# Editing a nanobody against a DUF222 domain-containing protein

The target was a DUF222 domain-containing protein from the Bacteroidota/Chlorobiota group: MNSLATAVARAETELSDAAAAMSIGNMGRARVSARRGVGAFLQTVAAALPTDPGPHAMANLRWVQLHPELPDEIRAAAARLLGGPRNIARGEQASDNPINDARMVIEYFQQTLPDCSTQC

The starting nanobody, numbered sequentially along its chain: QVQLVESGGGSVQAGGSLRLSCAASGNTSSIGQYGWFRQAPGKEREGVAALITSDGSTYYADSVKGRFTVSLDNAKNTVYLQMNSLKPEDTALYYCAALYLVLKGAALKPDAYKYWGQGTQVTVSA

Modelled complex:
């Protein structure tokens, strides 16, 4: 199993947990699990990234959010997953579909990572 | 979690057509890709067609290109496999599969998919 397929499999397991949380209306837990999904992906492919995304899911998402060369929509997906008290209090950026937001971030890196396109 | 139920299988003469349906239920809005697979007796399960939900991209096995078309009806959460110009070698149990993420390089690989239906039989007689 290649590095990219391993990263997707690890992330998919976390997204299954997010789906379970969503089915019972627990959006907070769904967002936690979706963040873990992005984290599992990025940490697995970390050697292929231009800089170190950090050691855990929250750091990984902040790395995406603050990386200025990423498309605005990808950084926004990361921001929605991160949330934060001020963003949640405004109600404008909390993810309503955390699995989809996680997929947006992961798919971007799948498409842009060098030397992984066919084996990954 | 997602549940998938296939329908539309049956018997048809060579040259005929069938349309398979895969009704998805549960958290369907989050599905990233669907796949159609088939398994003939004594053979391994093989990829037939796949569809990426975000951009509508499709993938086909060489053996079915030009004859089979995969499509998605988002309003009904249903994936279709239109099978035209059927041949006896298309005889198999056909499965629908799904994944929340996208793995384009393995779109036709069974190991990439997490959610599976129970299958519908297609039999093509000479």
């Amino acid at each position: 199993m290649n590095s990219l397929a391993t990263a997707v499999a690890r992330a998919e397991t976390e997204l299954s947990d997010a789906a379970a949380a969503m089915s019972i209306g627990n959006m907070g837990r769904a967002r936690v699990s979706a963040r873990r999904g992005v984290g599992a992906f990025l940490q697995t492919v970390a050697a292929a990234l231009p800089t170190d995304p950090g050691p855990h899911a929250m750091a990984n998402l902040r790395w995406v959010q603050l990386h200025p060369e990423l498309p605005d929509e990808i950084r926004a997906a990361a921001a929605r997953l991160l949330g934060g008290p001020r963003n949640i209090a405004r109600g404008e950026q909390a993810s309503d579909n955390p699995i989809n937001d996680a997929r947006m971030v992961i798919e971007y890196f799948q498409q842009t990572l060098p030397d992984c396109s066919t084996q990954c | 979690q997602v549940q998938l139920v296939e329908s539309g299988g049956g018997s048809v003469q060579a040259g005929g057509s069938l349309r398979l349906s895969c009704a998805a239920s549960g958290n369907t809005s989050s599905i990233g890709q669907y796949g159609w697979f088939r398994q003939a007796p004594g053979k391994e399960r093989e990829g037939v067609a796949a569809l990426i939900t975000s951009d509508g991209s499709t993938y086909y096995a060489d053996s079915v290109k030009g004859r089979f078309t995969v499509s998605l009806d988002n309003a009904k959460n249903t994936v279709y496999l239109q099978m035209n110009s059927l041949k006896p070698e298309d005889t198999a149990l056909y499965y629908c599969a799904a994944l929340y993420l996208v793995l384009k390089g393995a779109a036709l690989k069974p190991d990439a998919y997490k959610y599976w239906g129970q299958g519908t039989q297609v039999t093509v007689s000479a």

All structures and binding changes here came from computation and were never measured.

## CDR3 against the target's helices

The first step was Tyr100Lys, in the binder's CDR3 loop. Tyr100 lay against target Glu12, Leu15, Ala19 and Ile99, with backbone hydrogen bonds to Glu12 and Arg103. The predicted verdict was a large loss. No reliable pose emerged, probably because a charged, flexible chain suited this mostly nonpolar patch poorly.

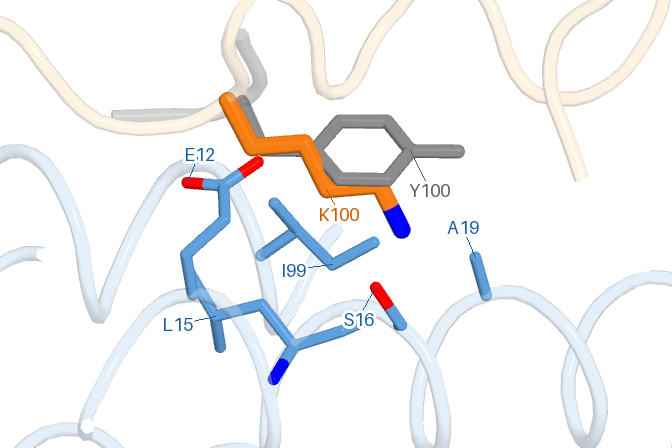
Tyr100Lys overlaid on the earlier pose, with the old side chain gray, the new one orange, and target Glu12, Leu15, Ala19 and Ile99 blue. Only one of the repeated predictions is pictured each time, with dashes for its possible hydrogen bonds; the text counts only contacts that most of the models share.

Leu103Trp enlarged a CDR3 residue that touched target Ala5 and Val8. The computed effect on binding was negative. Tryptophan kept both partners and reached target Leu4, so the contacts alone did not explain the loss.

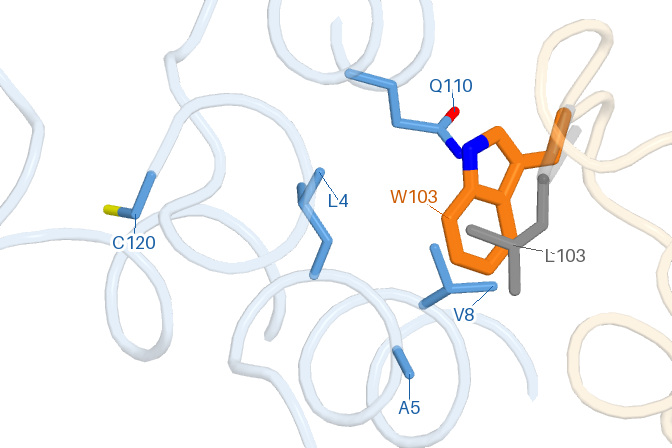
Leu103Trp beside target Leu4, Ala5 and Val8.

Leu99Phe put a ring where a CDR3 leucine rested on target Glu12. The prediction was much weaker binding. The nanobody could not be placed with confidence, perhaps because the ring needed more room than the site offered.

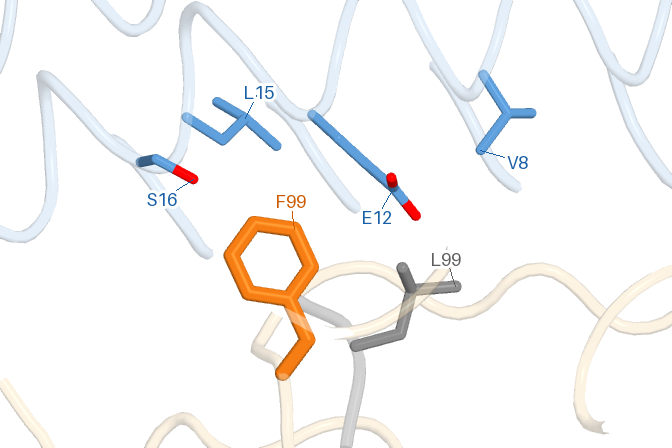
Leu99Phe near target Val8, Glu12, Leu15 and Ser16.

Tyr100Asn replaced the ring lying against target Leu15, Ala19 and Ile99 with a short amide. Modeling suggested that the binder lost much of its affinity. Again there was no dependable pose, suggesting that even an uncharged polar group could not stand in for the ring. The starting sequence remained the working design.

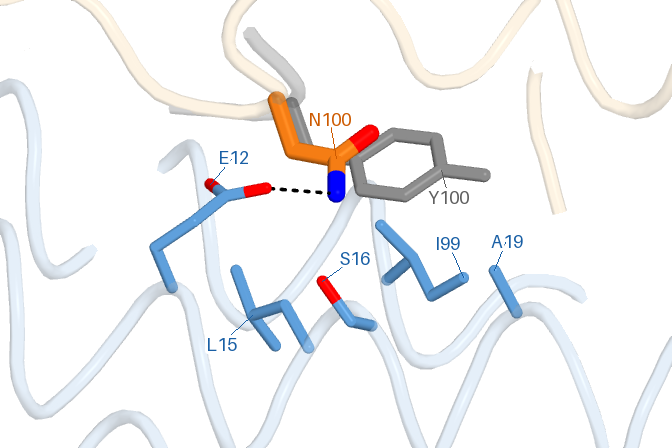
Tyr100Asn with target Glu12, Leu15, Ala19 and Ile99.

## CDR1 and CDR3 along the target's Asn97 to Gln111 stretch

Ser29Asp changed a CDR1 serine that only grazed target Asn97 and Arg103. In silico, it raised affinity, and it joined the working design. Asp29 gained a backbone hydrogen bond to target Asn100. Its negative charge may also have suited nearby target Arg103, although no salt bridge appeared.

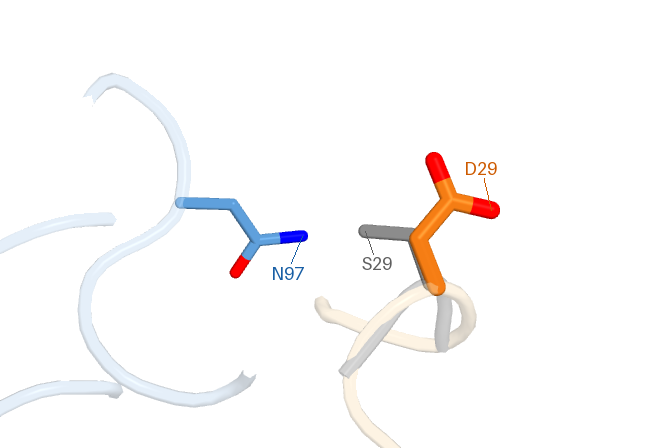
Ser29Asp beside target Asn97.

Lys104Leu removed a charge from a CDR3 residue that touched target Cys120. Introducing it was predicted to leave binding about the same, and lysine stayed. Leucine met target Gln110 and Gln111, with a backbone hydrogen bond to Gln110, while binder Asp29 lost its bond to target Asn100. These changes may have canceled out.

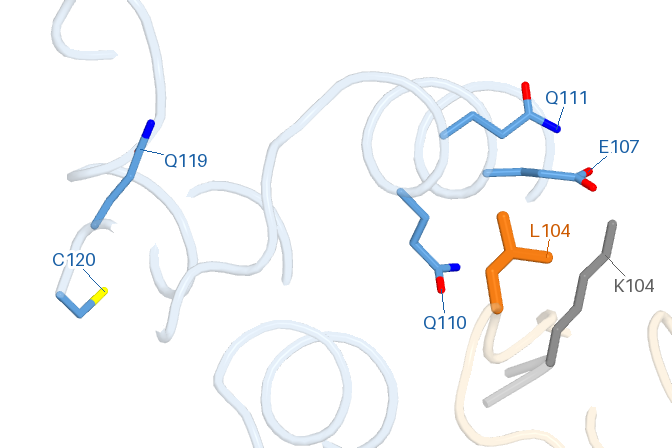
Lys104Leu with target Gln110, Gln111 and Cys120.

Tyr100Phe took only the hydroxyl off the ring that covered target Glu12, Leu15, Ala19 and Ile99. The computed verdict was a gain, and the edit was kept. Phenylalanine preserved the same packing and backbone bonds. Binder Ser30 switched its hydrogen bond from target Asn97 to Asn100, binder Asp29 lost its own, and binder Gly105 bonded backbone to backbone with target Cys120. The mostly nonpolar patch likely preferred a ring with no hydroxyl to pull away from water.

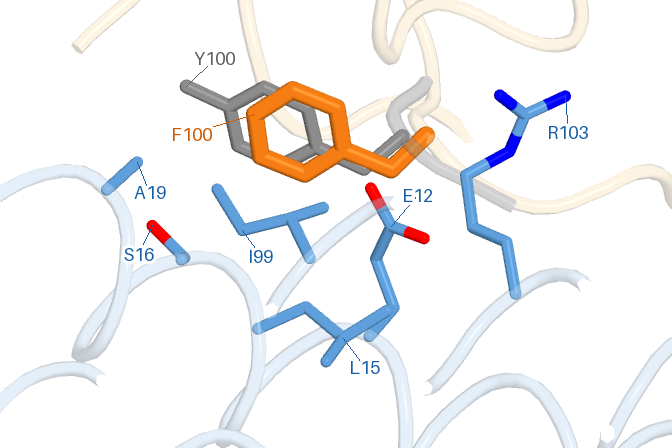
Tyr100Phe among target Glu12, Leu15, Ala19, Ile99 and Arg103.

Ser30Glu lengthened and charged a CDR1 residue that touched target Ile99, hydrogen-bonded to Asn100 and made a backbone bond to Arg103. Its predicted effect on binding was negative. Glutamate kept the Ile99 and Arg103 contacts but lost Asn100. Binder Gln1 and Gly105 also lost backbone bonds, though binder Asn27 gained a bond to target Ser23. Glutamate was probably too long to copy serine's close polar contact.

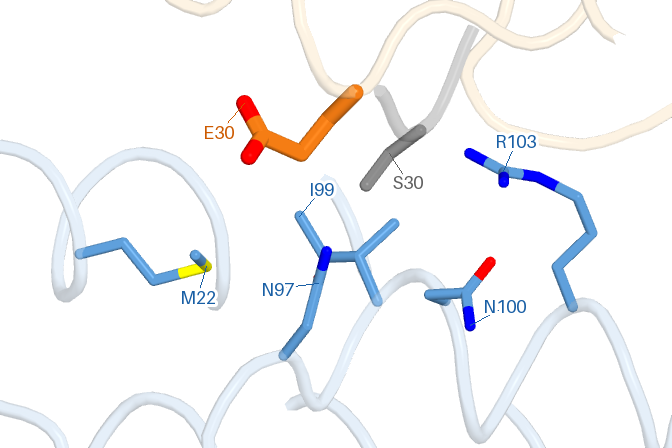
Ser30Glu with target Asn97, Ile99, Asn100 and Arg103.

Ser30Ile placed a branched, nonpolar side chain at that same spot beside target Ile99 and Asn100. Binding was expected to weaken sharply. No trustworthy pose was found, plausibly because isoleucine both removed the hydroxyl and crowded the backbone. The working design kept Ser30.

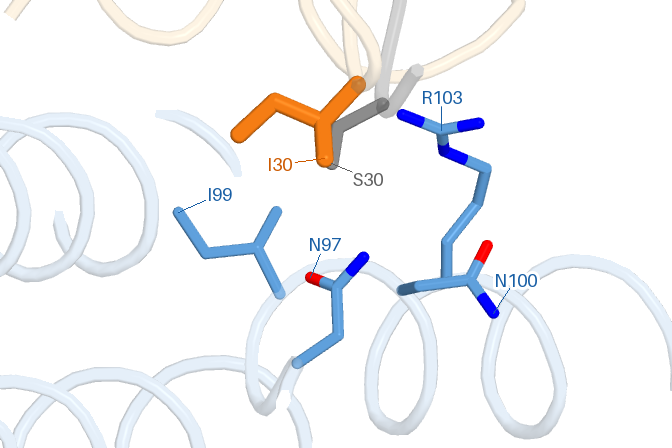
Ser30Ile near target Asn97, Ile99, Asn100 and Arg103.

## CDR3 at the target's chain ends

Gly105His added a side chain where the binder's backbone bonded to that of target Cys120. In the model, the binder lost affinity. Histidine found no lasting partner, and binder Ser30 lost its bond to target Asn100. Glycine may have allowed a loop shape that larger residues disfavored.

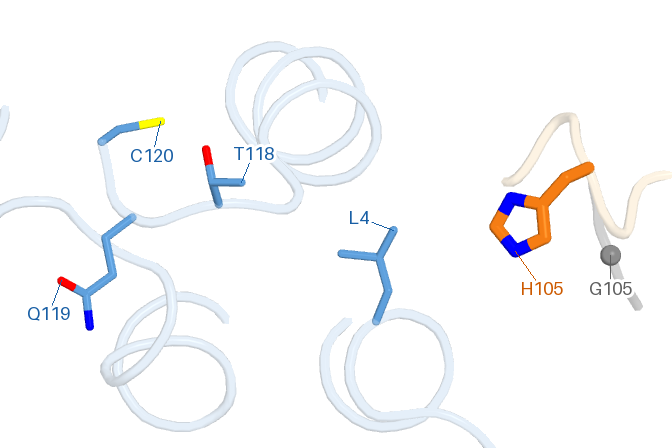
Gly105His near target Leu4, Thr118, Gln119 and Cys120.

Gly105Phe swapped the same glycine, next to target Cys120, for a nonpolar ring. In silico, it lowered affinity, so glycine stayed. Phenylalanine touched target Leu4 but gave up the backbone bond. Losses with both a polar and a nonpolar ring pointed toward size or flexibility as the cause.

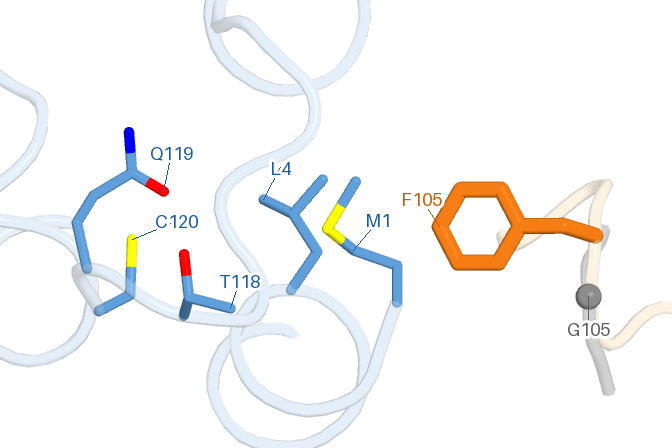
Gly105Phe with target Met1, Leu4 and Cys120.

## The base of CDR3 at target Glu12 and Ser16

Leu99Ala trimmed the leucine resting on target Glu12. Introducing it was predicted to raise binding, and it entered the working design. Alanine hardly reached Glu12, but binder Val102 gained packing and a backbone bond with target Glu107, and binder Ser30 regained target Asn97. The bond from binder Gly105 to target Cys120 disappeared, so it was apparently dispensable. Together with Leu99Phe, this suggested that less bulk here let the loops settle better.

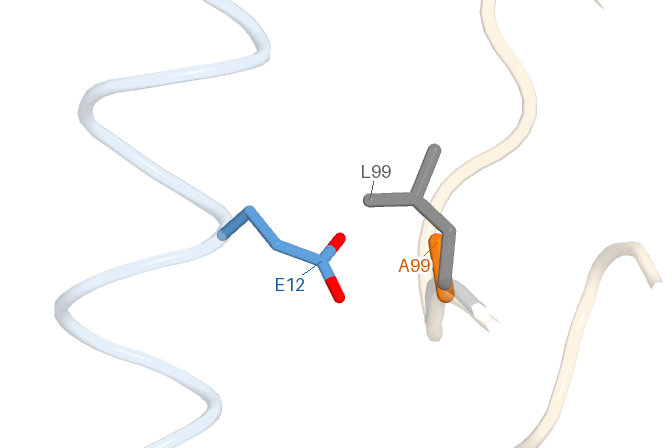
Leu99Ala beside target Glu12.

Tyr115Leu replaced a CDR3 tyrosine that hydrogen-bonded to target Ser16. The modeled verdict was a loss, and tyrosine was retained. Leucine made no consistent contact, binder Leu101 lost its packing on target Glu12, and binder Lys114 lost target Ser16. Leucine probably lacked both the reach and the polar tip needed here.

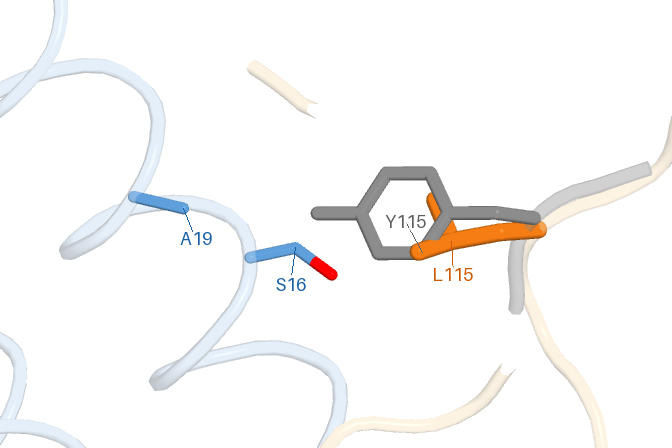
Tyr115Leu near target Ser16 and Ala19.

## Around target Ile99 and Arg103

Ser30Leu changed the serine that now bonded to both target Asn97 and Asn100 while touching Ile99. The computed effect on binding was strongly negative. Leucine lay against target Met22 and Ile99 and kept the backbone bond to Arg103, but lost both asparagines. As with the other replacements, a small hydroxyl-bearing residue seemed to fit better.

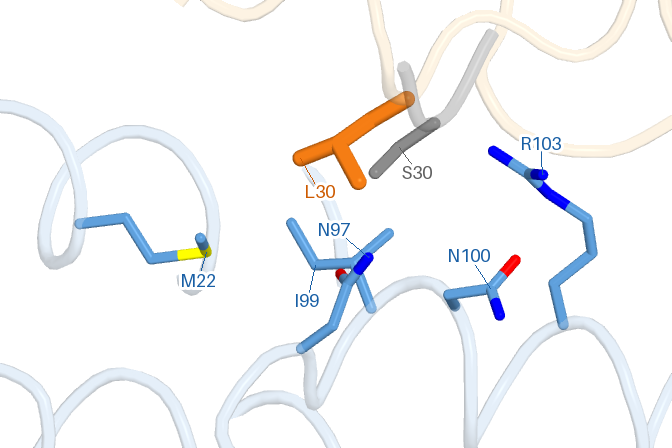
Ser30Leu with target Met22, Asn97, Ile99 and Asn100.

Gly32Arg put a long, positive side chain on a CDR1 residue that just brushed target Arg103. It was predicted to weaken binding greatly and was dropped. There was no convincing pose to inspect, but crowding or repulsion between the arginines could have been responsible.

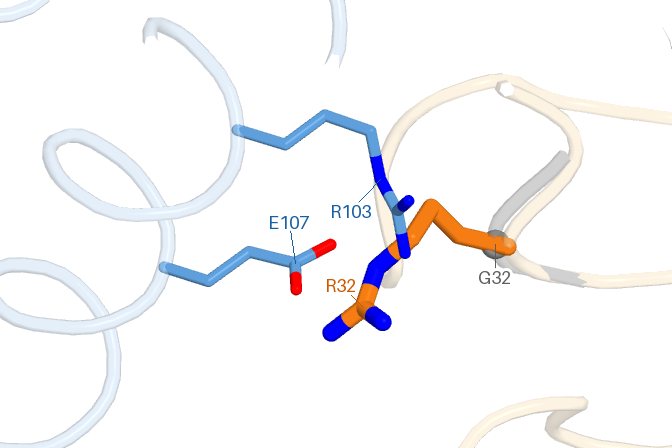
Gly32Arg overlaid on the earlier pose, near target Arg103 and Glu107.

Phe100Thr exchanged the CDR3 ring on target Glu12, Leu15, Ala19 and Ile99 for a small, branched alcohol. Modeling suggested a steep drop in affinity, leaving the working design unchanged. As with lysine and asparagine, no reliable pose remained, which implied that this patch needed a broad nonpolar surface.

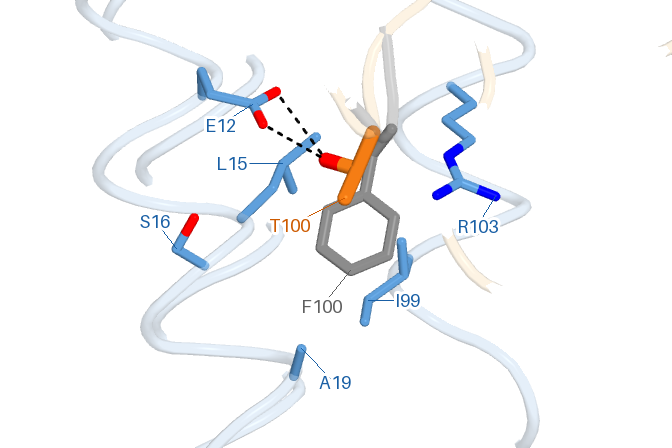
Phe100Thr among target Glu12, Leu15, Ala19 and Ile99.

## The whole interface

The best design carried Ser29Asp, Leu99Ala and Tyr100Phe. It had a confidently modeled interface and was predicted to bind far better than the start: QVQLVESGGGSVQAGGSLRLSCAASGNTDSIGQYGWFRQAPGKEREGVAALITSDGSTYYADSVKGRFTVSLDNAKNTVYLQMNSLKPEDTALYYCAAAFLVLKGAALKPDAYKYWGQGTQVTVSA

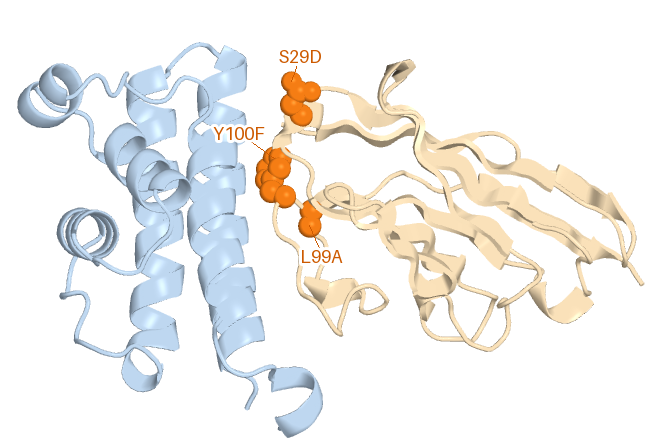
The final complex, with the target pale blue, the binder pale orange and the side chains changed from the start as orange spheres.

The predictions favored a nonpolar CDR3 core held by backbone hydrogen bonds. Binder position 100 did best with an aromatic ring, preferably phenylalanine, against target Leu15, Ala19 and Ile99. Binder Leu101, never edited, spanned both helices, touching target Val8, Leu15 and Ile106 among others. Binder Val102 made backbone bonds to target Glu107 and Gln110, and leucine suited position 103 better than tryptophan.

Around that core, the predictions favored hydroxyls with partners: binder Ser30 for target Asn97 and Asn100, and binder Tyr115 for target Ser16. They also preferred aspartate at binder position 29, alanine at 99, and glycine at 32 and 105. They argued against polar or charged replacements at 100, arginine at 32, and extra bulk at 30, 99, 103 or 105, even when the larger side chain touched more of the target.